A binder at this site must pair with the polar backbone of an exposed strand while covering nearby nonpolar side chains and accommodating the charged residues around them. The target is a phage associated protein from Pseudomonadota, and the binder is a helical minibinder of 86 residues. All structures and outcomes here are predictions from a structural model, plausible but untested by experiment.

Target sequence: MTEKIQPLTKADLEAAVADVEYQRFGETCTVCALVLKSGFVVIGKSACLLPSMFDEEVGRKMAYEDAVNQMWALEGYRAKTNQYADLMLAGG

Starting binder sequence: SDEKIEKILEKLPESREEIEELFELAENVEEIKELIKEMMHMSIYSPEEMIEKIKSYRKVDEKLLKVIVKLLEKGALEAIIEVLKS

Each round modifies the best design so far, initially the starting binder. Residues belong to the binder unless labelled as the target's.

## Round 1: His41Phe

His41, in helix 3, lies among target Cys48, Phe54, Asp55, Val58, Gly59 and Met62, and hydrogen-bonds to the backbone of target Ala47 and Asp55. The predicted verdict on His41Phe is that binding worsens greatly. The model cannot place the variant reliably, so its contacts are unknown. Phenylalanine may suffer from lacking histidine's polar ring nitrogens.

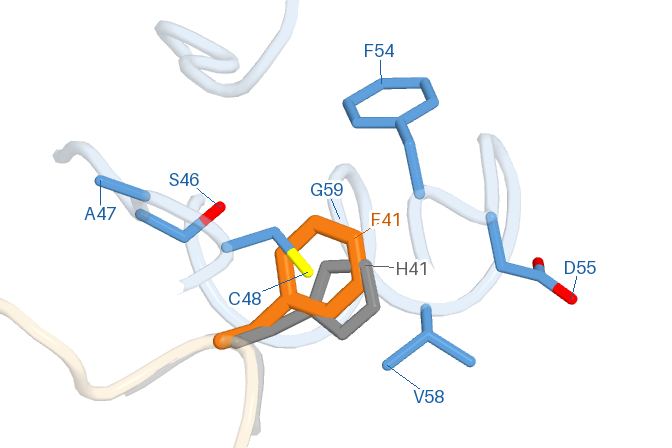
His41Phe, with the old side chain gray and the new orange, near target residues in blue, including Ala47, Phe54 and Asp55. Dashes in these pictures mark polar contacts in a single prediction; the discussion ignores those that don't recur across predictions.

## Round 2: Ile44Glu/Tyr57Thr

Ile44, in the loop after helix 3, touches target Lys45, while Tyr57 in helix 4 rests against target Met62 and Glu65. Compared with the best design so far, Ile44Glu/Tyr57Thr is predicted to roughly preserve affinity, and it is not kept. Glu44 forms a salt bridge with target Lys45 and reaches target Ala47, but Thr57 loses target Met62. A gain and a loss may cancel, or both may be unimportant.

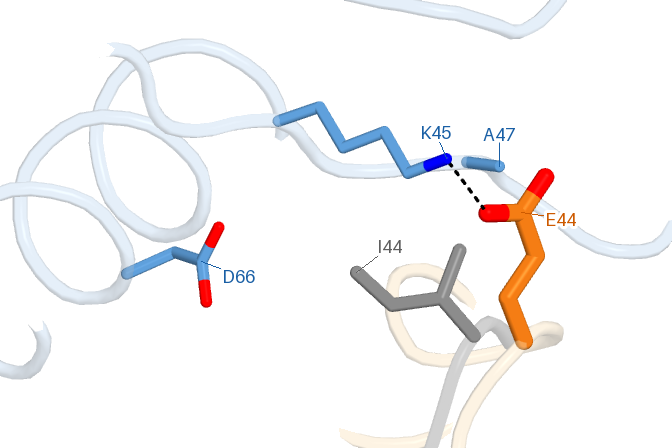
Ile44Glu with target Lys45, Ala47 and Asp66.

## Round 3: Ile44Ala

This substitution trims the side chain that touches target Lys45. The Ile44Ala variant shows essentially unchanged binding in the model and is set aside. Ala44, Ser43 and Tyr45 gain hydrogen bonds to the target backbone, while Met40 loses hold of target Leu49 and Leu50. The binder appears to trade one set of contacts for another.

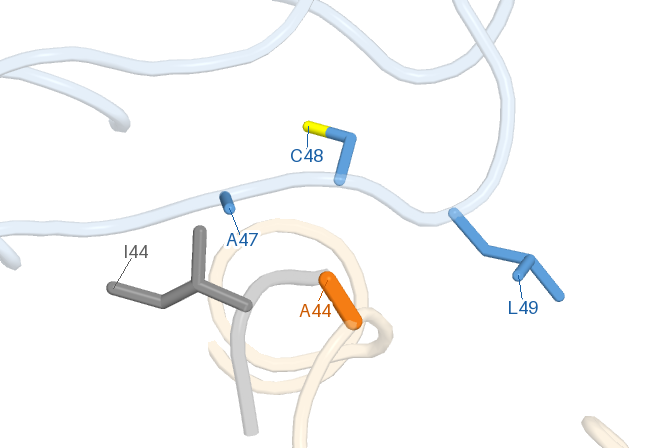
Ile44Ala with target Ala47, Cys48 and Leu49, the old binder overlaid on the new pose.

## Round 4: Lys37Met/His41Trp

Lys37 in helix 3 touches target Val58, beside the pocket holding His41. With Lys37Met/His41Trp, the binder is expected to bind about as tightly as before, and the pair is not retained. Trp41 keeps the pocket contacts and adds target Met53, which Met37 grazes, but loses the hydrogen bond to target Asp55. The salt bridge from Glu38 to target Lys61 also disappears. The larger ring may compensate, though its effect is not isolated.

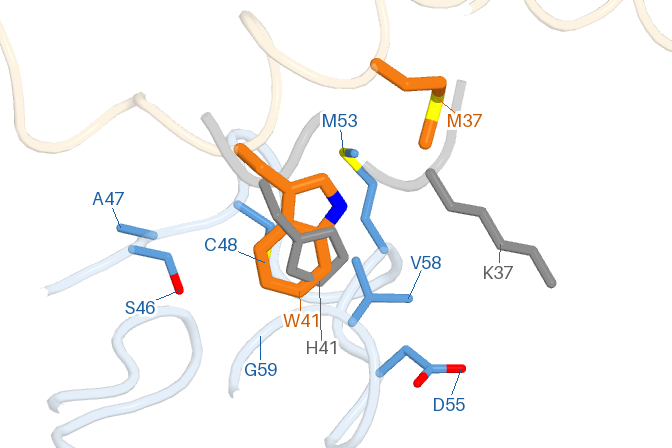
Lys37Met/His41Trp with target residues including Met53, Asp55 and Val58.

## Round 5: Met42Leu/Ile44Ser

Met42 in helix 3 contacts target Met62, and Ile44 contacts target Lys45. By the model's reckoning, Met42Leu/Ile44Ser is a stronger binder, and it becomes the best design so far. Leu42 stays against target Met62, while Ser44 hydrogen-bonds to the backbone of target Ala47. Better strand pairing or leucine's lower flexibility could be responsible, and this round cannot separate them.

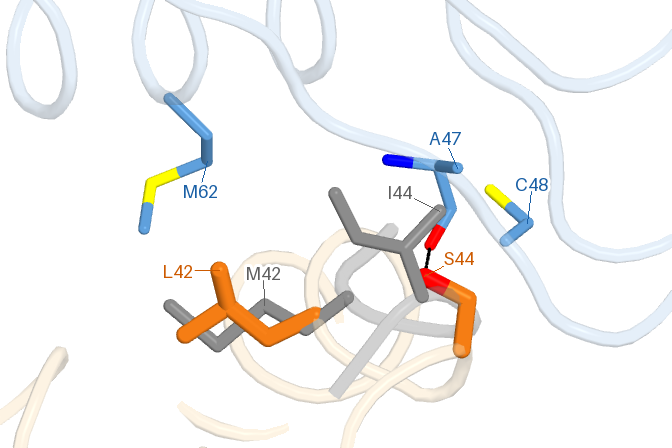
Met42Leu/Ile44Ser with target Ala47, Cys48 and Met62, the old binder overlaid on the new pose.

## Round 6: Leu72Val

Leu72 in helix 5 only brushes target Met53. Leu72Val lowers the predicted affinity and is discarded. The shorter valine makes no consistent contact with the target. So marginal a contact hardly explains the result, and valine's poorer fit to helices may contribute.

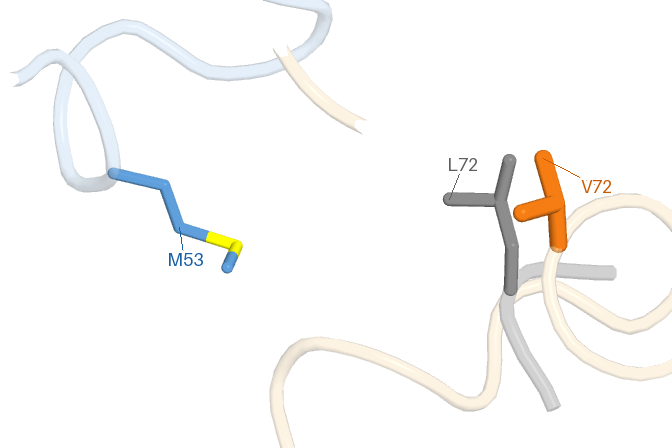
Leu72Val with target Met53.

## Round 7: Lys53Ile

Lys53 in helix 4 forms a salt bridge with target Asp66. The computed verdict on Lys53Ile is improved binding, and the substitution is carried forward. Ile53 lies against target Glu65 and Asp66, Tyr45 settles against target Lys45 and Asp66, and Glu52 gains a hydrogen bond to target Asn69. Salt bridges exposed to water often contribute little, so closer packing plausibly outweighs the lost charge pair.

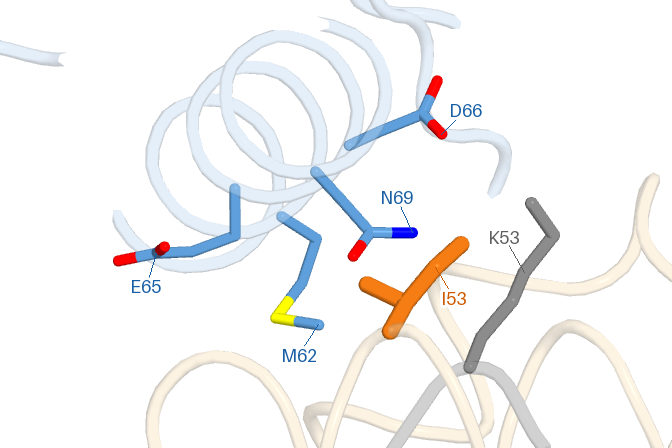
Lys53Ile with target Met62, Glu65, Asp66 and Asn69.

## Round 8: Leu42Met/Ile53Lys

Leu42, against target Met62, and Ile53, against target Glu65 and Asp66, revert to their starting identities. Leu42Met/Ile53Lys is predicted to reduce affinity sharply and is rejected. Met42 still touches target Met62 and gains a backbone hydrogen bond with target Ala47. Lys53 restores its salt bridge, but the round 7 gains at Tyr45 and Glu52 vanish. Losing Ile53 probably explains part of the drop, and its size hints that Leu42 also matters.

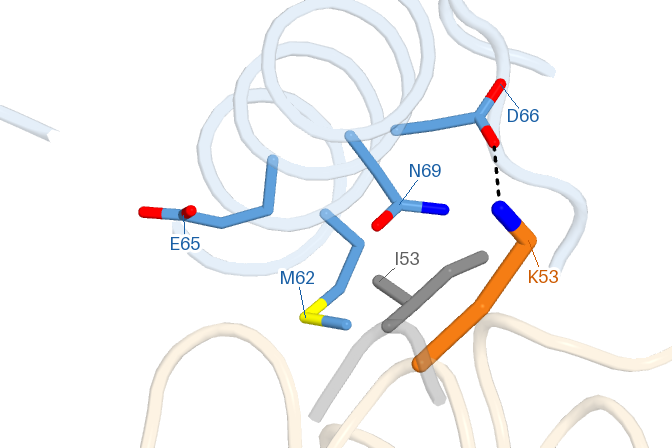
Ile53Lys with target Met62, Glu65, Asp66 and Asn69.

## Round 9: Glu38Ile

Glu38 in helix 3 forms a salt bridge with target Lys61 and touches target Met62. The Glu38Ile variant shows much poorer modelled binding, so glutamate stays. Ile38 retains only the contact with target Met62, and His41, Tyr45 and Glu52 lose contacts, although Lys37 gains a salt bridge with target Asp55. Since round 4 loses the Glu38 bridge without a net penalty, the wider disturbance probably matters beyond the charge itself.

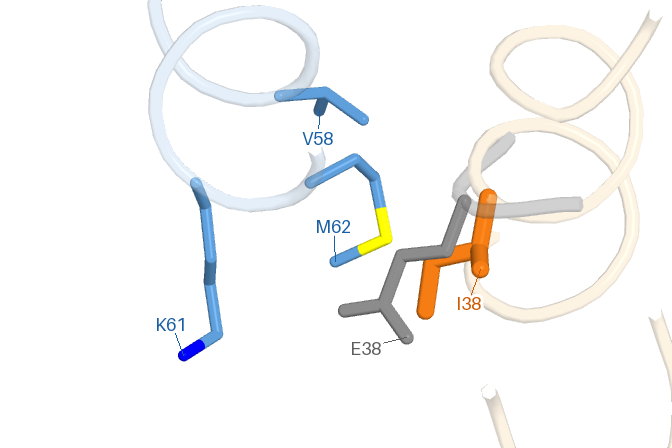
Glu38Ile with target Val58, Lys61 and Met62.

## Round 10: Ser43Phe

Loop residue Ser43 touches target Leu49 and hydrogen-bonds to the backbone of target Ala47 through both main chain and hydroxyl. With Ser43Phe, the binder is expected to bind far more loosely, and the substitution is dropped. Phe43 keeps the main-chain pairing and the leucine contact but has no hydroxyl. Met40 also loses target Leu50, and Glu78 its hydrogen bond to target Ser52. A small hydrogen-bonding side chain seems better suited to the strand edge.

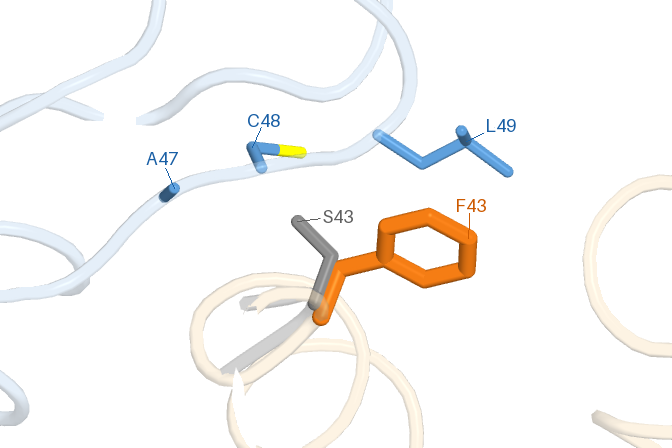
Ser43Phe with target Ala47, Cys48 and Leu49.

## Round 11: Met40Glu

Met40 in helix 3 covers target Leu49, Leu50 and Met53, and its backbone pairs with that of target Leu49. By the model's reckoning, Met40Glu is a weaker binder, and it is not kept. Glu40 touches target Cys48 and Met53 but gives up both leucines and the backbone bond. A carboxylate is probably a poor partner for this nonpolar patch.

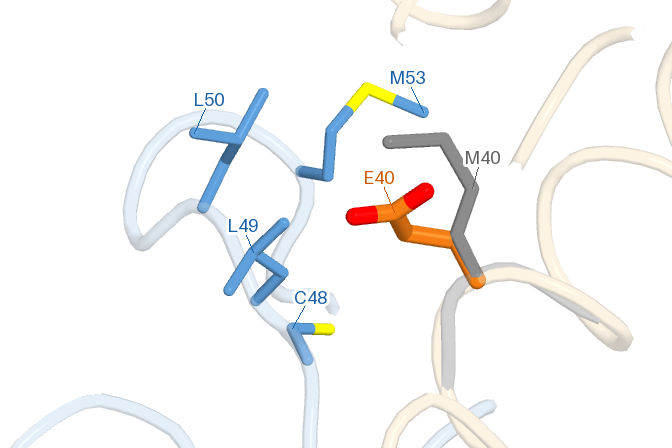
Met40Glu with target Cys48, Leu49, Leu50 and Met53.

## Round 12: Tyr45Phe

Loop residue Tyr45 rests against target Lys45 and Asp66 and hydrogen-bonds to the latter. Tyr45Phe raises the predicted affinity and joins the best design so far. Phe45 keeps the packing without the hydrogen bond. That bond may not have repaid the cost of stripping water from the hydroxyl, though the contacts alone do not explain the gain.

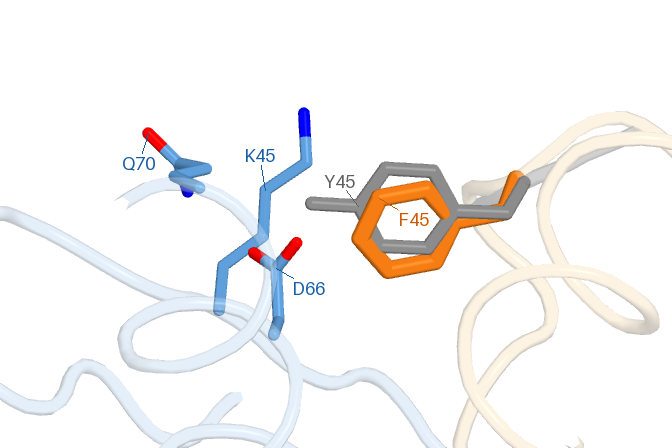
Tyr45Phe with target Lys45, Asp66 and Gln70.

## Round 13: Leu72Phe

Leu72 now makes only glancing contact with target Leu49. The predicted verdict on Leu72Phe is that binding holds about steady, so leucine remains. Phe72 meets target Leu49 more fully, which suggests that extra bulk at this edge is tolerated but adds little.

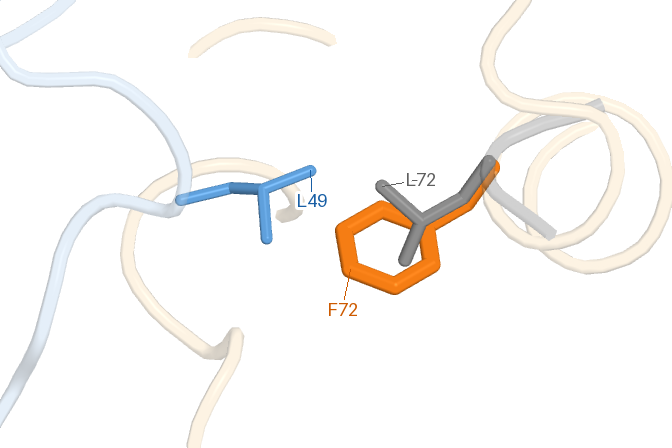
Leu72Phe with target Leu49.

## Round 14: Leu42Pro/Ser56Asp

Leu42 touches target Met62, and Ser56 in helix 4 touches target Asn69. Compared with the best design so far, Leu42Pro/Ser56Asp is predicted to reduce affinity greatly and is rejected. No dependable bound arrangement emerges. Proline may distort helix 3 just before the strand-pairing loop, or aspartate may be repelled by nearby acidic target residues. Neither effect is tested alone.

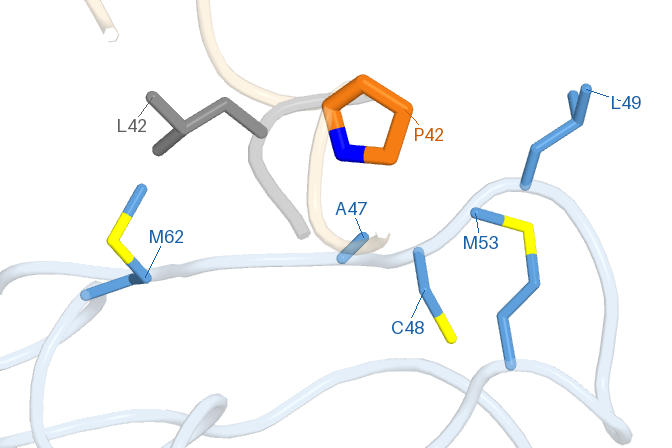
Leu42Pro with target residues including Ala47, Cys48 and Met62.

## Round 15: Ile53Leu

Ile53 lies against target Glu65 and Asp66. The Ile53Leu variant shows about the same computed binding, and isoleucine is retained. Leu53 keeps these contacts and reaches target Asn69, while Glu52 loses its hydrogen bond to that residue. Nonpolar character seems to matter more here than the exact branching.

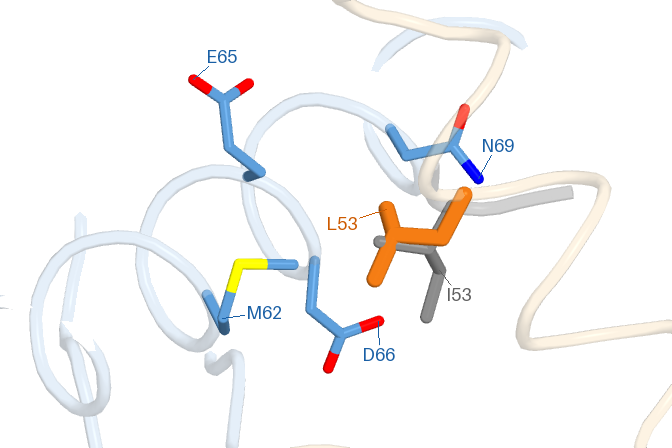
Ile53Leu with target Met62, Glu65, Asp66 and Asn69.

## Round 16: His41Phe

His41 still occupies its pocket and hydrogen-bonds to the backbone of target Asp55. In this newer background, His41Phe is expected to make the binder hold the target far more loosely, and histidine stays. Phe41 keeps the pocket contacts and the pairing with target Ala47 but lacks the bond to target Asp55. Met40 and Glu78 also lose target Leu50, and Ile81 loses target Met53. The hydrogen bond probably helps seat the binder, and tryptophan in round 4 may offset its absence through broader packing or help from Met37.

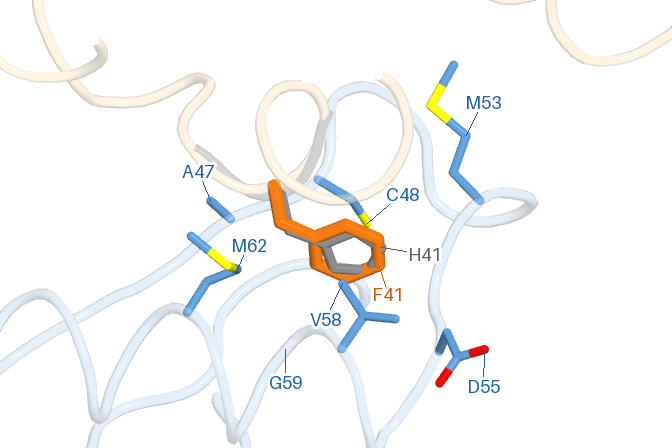
His41Phe with target residues including Ala47, Met53, Asp55 and Met62.

## The resulting design

The best design overall is Met42Leu/Ile44Ser/Tyr45Phe/Lys53Ile, reached in round 12. It is predicted to bind far better than the starting binder, and its interface is modelled with confidence.

Final binder sequence: SDEKIEKILEKLPESREEIEELFELAENVEEIKELIKEMMHLSSFSPEEMIEIIKSYRKVDEKLLKVIVKLLEKGALEAIIEVLKS

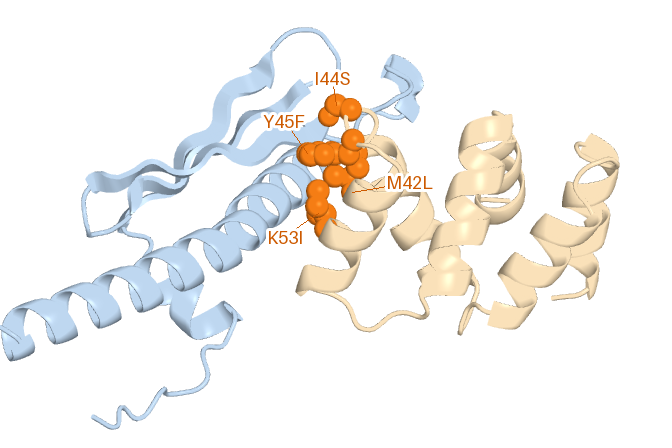
The final complex, with the target pale blue, the binder pale orange and the side chains that differ from the start as orange spheres.

The predictions favor a polar center surrounded by nonpolar packing. At the center, His41 fills the pocket and bonds to the target backbone, while the small hydroxyl side chain of Ser43 engages the strand at target Ala47. Nonpolar Met40 covers target Leu49, Leu50 and Met53, joined at this patch by Glu78 and Ile81, and Leu42 meets target Met62. Around target Asp66, the model prefers packing to polar pairing, with phenylalanine at binder position 45 and isoleucine or leucine at 53. Opposite target Lys61, however, it prefers glutamate to isoleucine at 38.

Binder position 44 appears permissive, and Ser44 makes no steady contact in the final complex. Position 72 accepts leucine or phenylalanine. The predictions argue against phenylalanine at 41 or 43, a negative charge at 40, valine at 72, and the combination of proline at 42 with aspartate at 56.